Student: Which surface of the target, a fungal glutathione peroxidase, does this 63-residue minibinder cover?

The target sequence is: MSSFYDLAPLDKKGEPFPFEQLKGKVVLIVNVASKCGFTPQYTELEKLYKDHKDEGLTIVGFPCNQFGHQEPGNDEEIGQFCQLNFGVTFPILKKIDVNGSEADPVYEFLKSKKSGLLGFKGIKWNFEKFLIDKQGNVIERYSSLTKPSSIESKIEELLKK

The starting binder is: GMSVKEQIEMEYEMLREYLGDSQVEEIEQEVEKMMEEMGMTDEDSLEFLRNILKEVMEKAAQQ

In silico complex, binder last:
């Protein structure tokens, strides 16, 4: 039985980002789109992070191209690859798959703990969110439609543990 | 060839073969909200539905 803290996905440089370093923090994991069109959620995520990082919140973003990439080459064009770091200060790690045979172990773990729409485990779109408490328990999974600001009260509750 | 909207309707019909009407209605409502609030296009909606159908069919094949 693996724990959340046994996970060690790669950062942008291809170096391990061990989740062991997240012990004692509330963590929000988000699969993020590379498209510029999702700017409102990035803005809300950054505000949430800035407002609570000193209290022990971290947000970890995983870029993922499995959703909404319909045209060849668009993911690699500068205009389509909006800089995910533009305006955000929380960790953005290495791009991964979240579904399928090549899915990153982080997402296999998260999906095993919380189901989404209609009880299905697969990630359905960009900006699904998983909330983890200070002990590494996956507390909740939020759909793409859930605004980051609407999670704030739960985050505050978990931070007070 | 089928238009994207016709393909979407086919995906809903295929989903109805595996799920109940209320479950498909829940999916339809989710798609409508995603189109309104997150800018999901018809092509995006088709992809979303195919992701759901894939999981539904995988579950059925395990039984």

Tutor: Mostly loops. One stretch of the target carries L117, L118, F120, K124 and W125, another carries S144 and L145, and a third carries F67 and G68. The binder lays its second and third helices across this largely nonpolar patch. All structures and binding effects here are inferred by computation, not observed. Each round is compared with the working design, the best so far.

Student: What does E30→Y do in the binder's second helix?

Tutor: It is predicted to leave binding about the same. Glutamate touches target L145, and the tyrosine ring also reaches L117 and S143. However, binder E26 loses L117 and binder M38 loses L145, so the gains may be offset. The edit is not kept.

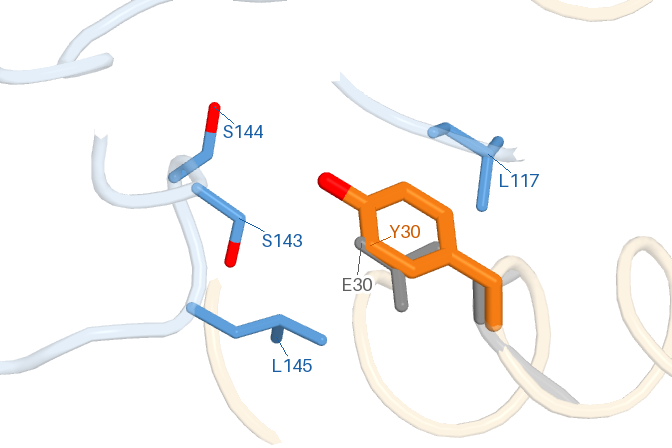
E30→Y beside target L117, S143, S144 and L145, with the old side chain gray, the new one orange and target residues blue. The close-ups each come from a single predicted structure, whose polar contacts are dashed; a bond that most other predictions lack is treated as absent in the text.

Student: And E37→D, farther along that helix?

Tutor: No real change in affinity is expected. Glutamate rests against target L145, while aspartate, a carbon shorter, only grazes it. That contact seems to contribute little, and E37 stays.

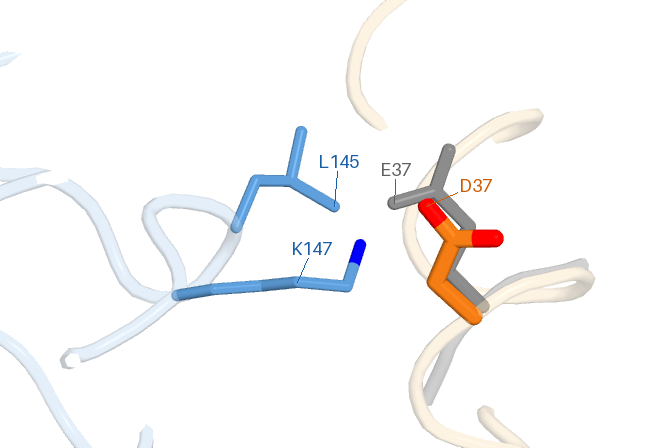
E37→D with target L145 and K147.

Student: What about reversing a charge with E26→K?

Tutor: The calculation has no preference. Lysine keeps the contact with target L118 but gives up L117, and binder M38 leaves target F38. Both side chains can offer a carbon stem to a leucine, which may explain the tolerance. We keep E26.

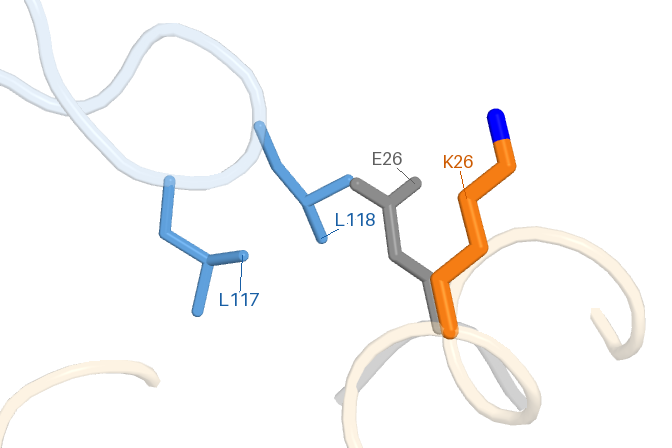
E26→K with target L117 and L118.

Student: How does F48→A fare in the third helix?

Tutor: This variant is predicted to bind more weakly. Phenylalanine sits against target L117, K124 and W125, whereas alanine scarcely reaches K124. Binder E47 also loses W125. Binder E30 picks up L117 and M38 trades L145 for target Q41, but a methyl group probably leaves too much space unfilled. F48 remains.

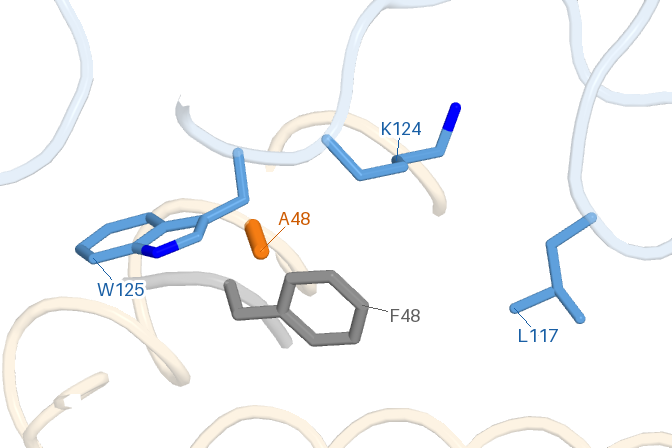
F48→A with target L117, K124 and W125.

Student: Suppose I27→E and F48→K go in together?

Tutor: The pair is expected to reduce affinity sharply, and is dropped. Originally I27 touches target L118 and F48 touches L117, K124 and W125. The variant has no reliable predicted pose, so I cannot describe new contacts. Placing charges in nonpolar surroundings is plausibly costly, especially lysine near target K124, but neither edit can be blamed individually.

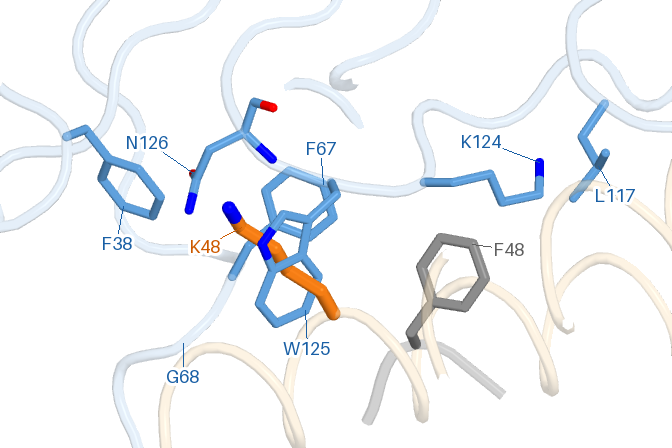
F48→K, laid onto the earlier design's pose, with target F38, F67, G68, L117, K124, W125 and N126.

Student: What happens with Q23→L plus K33→R?

Tutor: Together they are predicted to diminish binding. Glutamine lies against target L118, which leucine hardly touches, while arginine meets L145 just as lysine does. Binder E26 also loses L117 and L118, and M38 loses L145. A loosened end of the second helix could be responsible, though the two edits are not separated. Neither is kept.

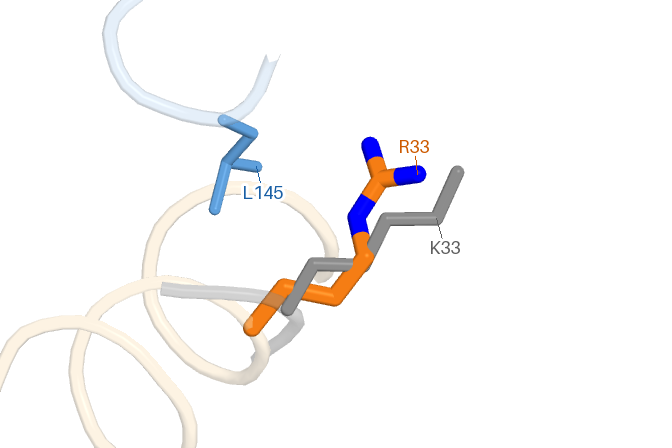
K33→R with target L145.

Student: What about adding a hydroxyl with F48→Y?

Tutor: Predicted binding holds roughly steady. Tyrosine keeps target K124 and W125 but not L117, and binder M38 slips off L145. Unlike alanine, it still has bulk to set against the tryptophan, which may be enough. The working design is unchanged.

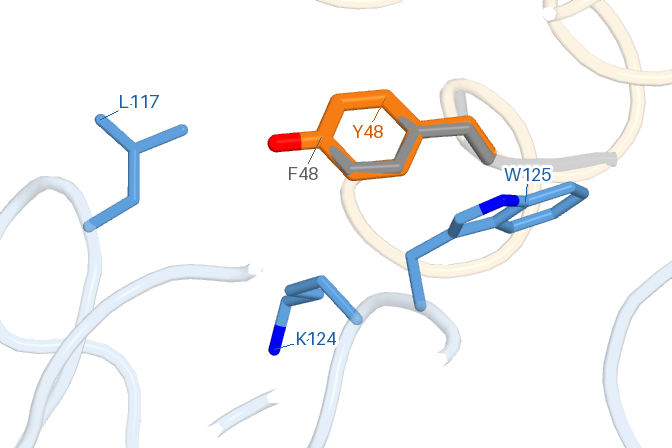
F48→Y with target L117, K124 and W125.

Student: How does M34→V turn out, back in the second helix?

Tutor: It is disfavored by the calculation. Valine touches target W125 and L145, as methionine does, but binder M38 loses S144 and L145, while E30 gains L117. Valine is short and branches next to the backbone, so it may fill the space less well and suit the helix less. M34 stays.

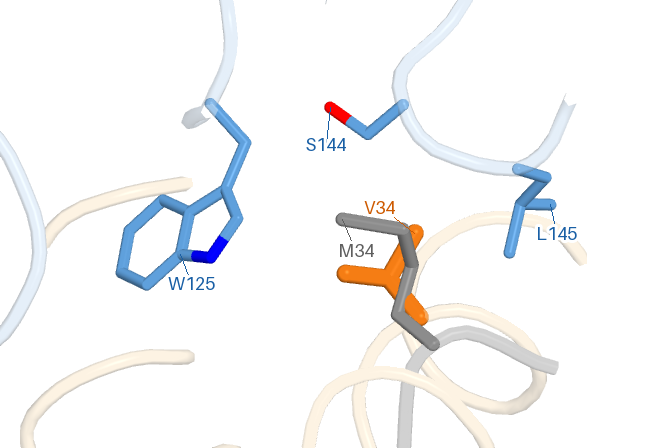
M34→V with target W125, S144 and L145.

Student: And E30→F?

Tutor: With this edit the binder is predicted to bind more tightly. Where glutamate meets only target L145, phenylalanine spans L117, S143 and L145. Binder E26 loses L117, and M38 loses target F38 and S144. Tyrosine reaches the same residues without a predicted benefit, so the contacts alone don't explain the difference; perhaps its hydroxyl is costly to shield from water between leucines. F30 enters the working design.

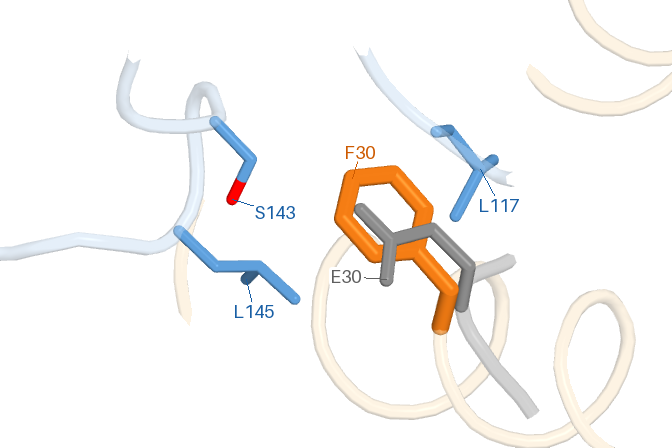
E30→F with target L117, S143 and L145.

Student: With F30 in place, what does M34→L do?

Tutor: Affinity is expected to stay much the same. Methionine now touches target W125, S144 and L145, and leucine retains W125 and L145. Binder M38 regains target F38, but E47 and F48 lose W125, and E47 loses its hydrogen bond to the G68 backbone. Leucine suits helices better than valine does, which may be why it is tolerated. We retain methionine.

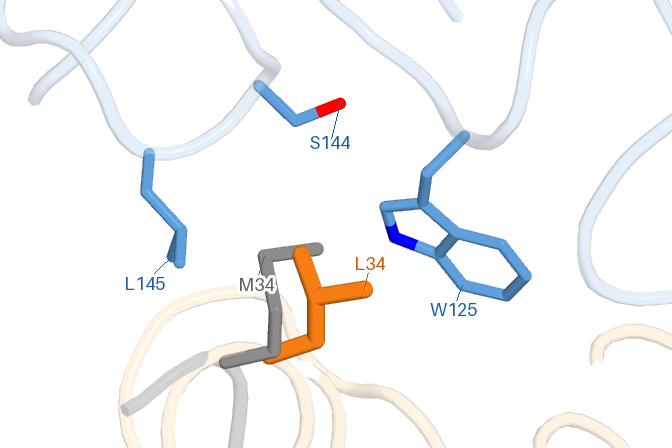
M34→L with target W125, S144 and L145.

Student: What comes of Q23→F?

Tutor: The prediction is weaker binding, so Q23 stays. Glutamine rests on target L118, but the ring only brushes it. This resembles the leucine tried here earlier, and suggests that a nonpolar group at this edge finds little to bury itself against.

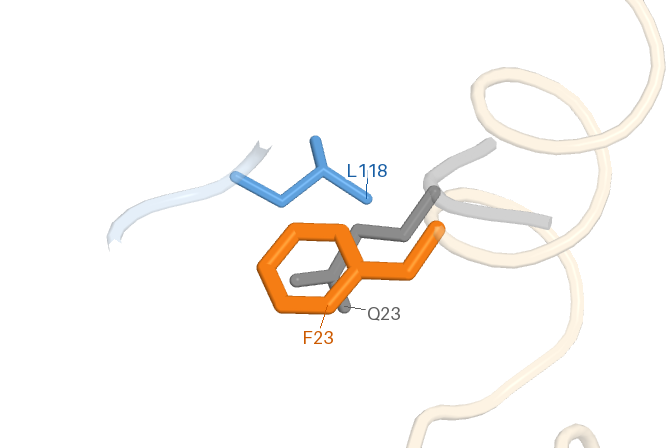
Q23→F with target L118.

Student: How about F48→L?

Tutor: That edit is expected to enhance affinity, and it is carried forward. Leucine keeps target K124 and W125 while giving up L117. Binder M38 picks up S144 and K59 settles against F120, though F30 loses S143. Given the alanine and tyrosine results, I infer that this position needs nonpolar bulk but no ring, and that leucine may let the helices seat better.

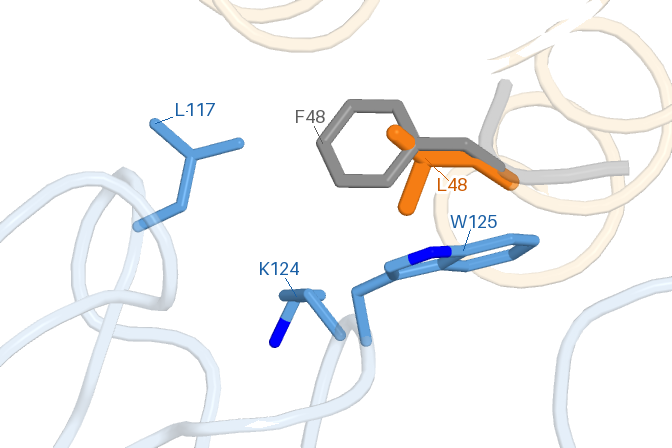
F48→L with target L117, K124 and W125.

Student: What do I27→V and K59→R do together?

Tutor: They are predicted to boost binding, and both join the working design. Isoleucine lies against target L118, whereas valine just skims L117 and L118. Arginine keeps lysine's contact with F120 and adds hydrogen bonds to the backbone of L118 and G119. Binder F30 gains K124 and I52 gains L117, while E55 loses its hydrogen bond to the K121 backbone. Arginine's broad, hydrogen-donating tip suits a loop's exposed carbonyls, but neither edit is tested alone, so the credit belongs to the pair.

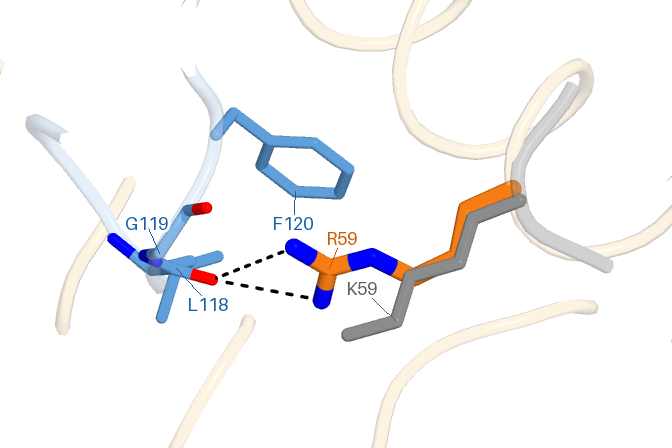
K59→R with target L118, G119 and F120.

Student: What does M34→L do in this new setting?

Tutor: Again the calculation finds little to choose between them. Leucine holds target W125 and L145 and lacks methionine's contact with S144. Binder M38 trades S144 for F127, E26 loses L118, and E47 loses W125. Either flexible methionine or leucine seems able to fill this spot, and M34 is retained.

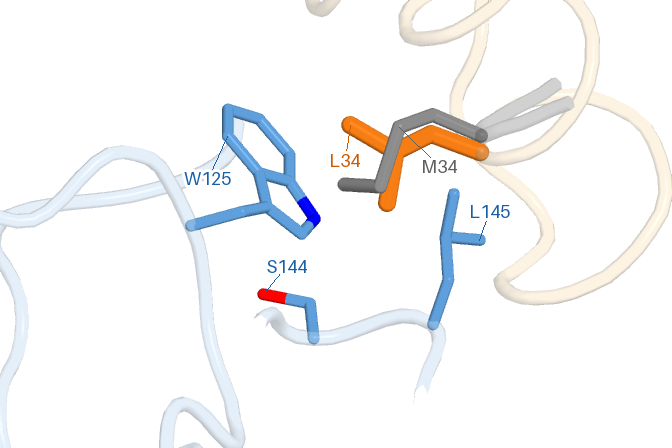
M34→L with target W125, S144 and L145.

Student: And E43→K, in the third helix?

Tutor: Binding is predicted to be essentially unchanged. Neither side chain makes a lasting contact with the target, so reversing the charge presumably has little to act on. E43 stays.

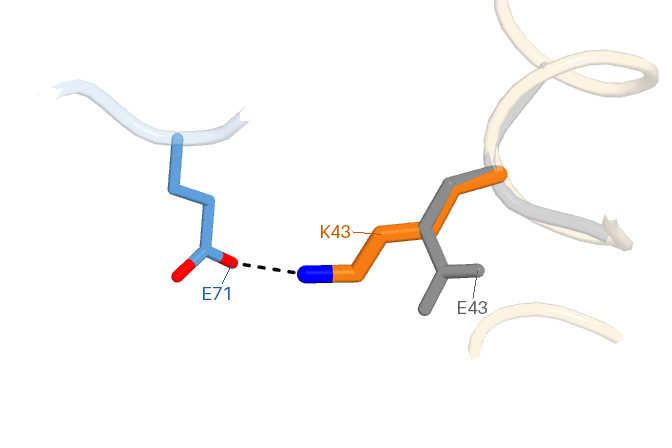
E43→K with target E71.

Student: What is the result of Q23→E?

Tutor: It is expected to have little effect on affinity, and is not adopted. Glutamate rests on target L118 as glutamine does. Both are polar and nearly identical in shape, which fits the idea that this edge suits a side chain comfortable in water.

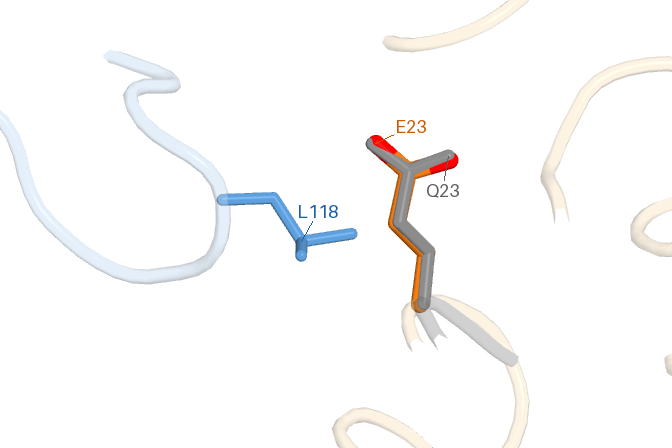
Q23→E with target L118.

Student: What about E26→K combined with E47→D?

Tutor: This variant is predicted to bind far more weakly, and is discarded. Lysine again keeps target L118 and loses L117. Glutamate at 47 lies against F67 and W125 and hydrogen bonds to the G68 backbone; aspartate gives all that up for a hydrogen bond to H69. Binder L48 also loses W125 and I52 loses L117, although E55 regains the K121 backbone. E26→K alone is neutral in an earlier design, so the shortening at 47 is the likelier cause, though it is not tested alone.

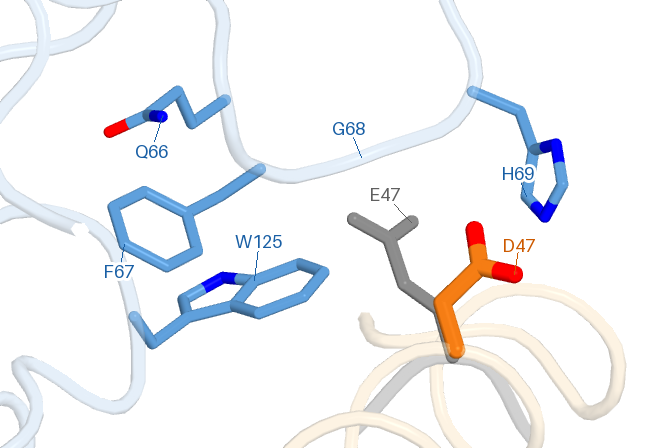
E47→D with target Q66, F67, G68, H69 and W125.

Student: Which design comes out best overall?

Tutor: The one carrying I27→V, E30→F, F48→L and K59→R. It is predicted to bind far more tightly than the starting binder, with a confidently modelled interface.

Its sequence is: GMSVKEQIEMEYEMLREYLGDSQVEEVEQFVEKMMEEMGMTDEDSLELLRNILKEVMERAAQQ

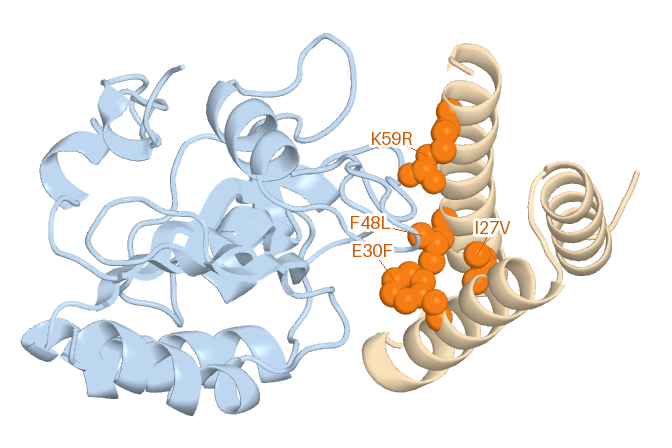
The whole final complex, with the target pale blue, the binder pale orange and the side chains that differ from the start as orange spheres.

Student: So what does this target want from a binder?

Tutor: The predictions favor a well-fitted nonpolar center: phenylalanine at binder position 30 between target L117 and L145, methionine or leucine at 34 against W125 and L145, and leucine at 48 against K124 and W125. Around it they favor polar side chains with enough reach: glutamate at 47 for the G68 backbone, and arginine at 59, paired with valine at 27, for the backbone of L118 and G119. Binder E55 forms a salt bridge with target K124, and I52 and V56 cover the same loop, though those positions are untested.

Positions 26, 37 and 43 tolerate the single edits tried, and 23 does best with glutamine or glutamate. The calculations argue against alanine at 48, valine at 34, a large nonpolar group at 23, charges at 27 and 48 together, and probably a shorter acid at 47.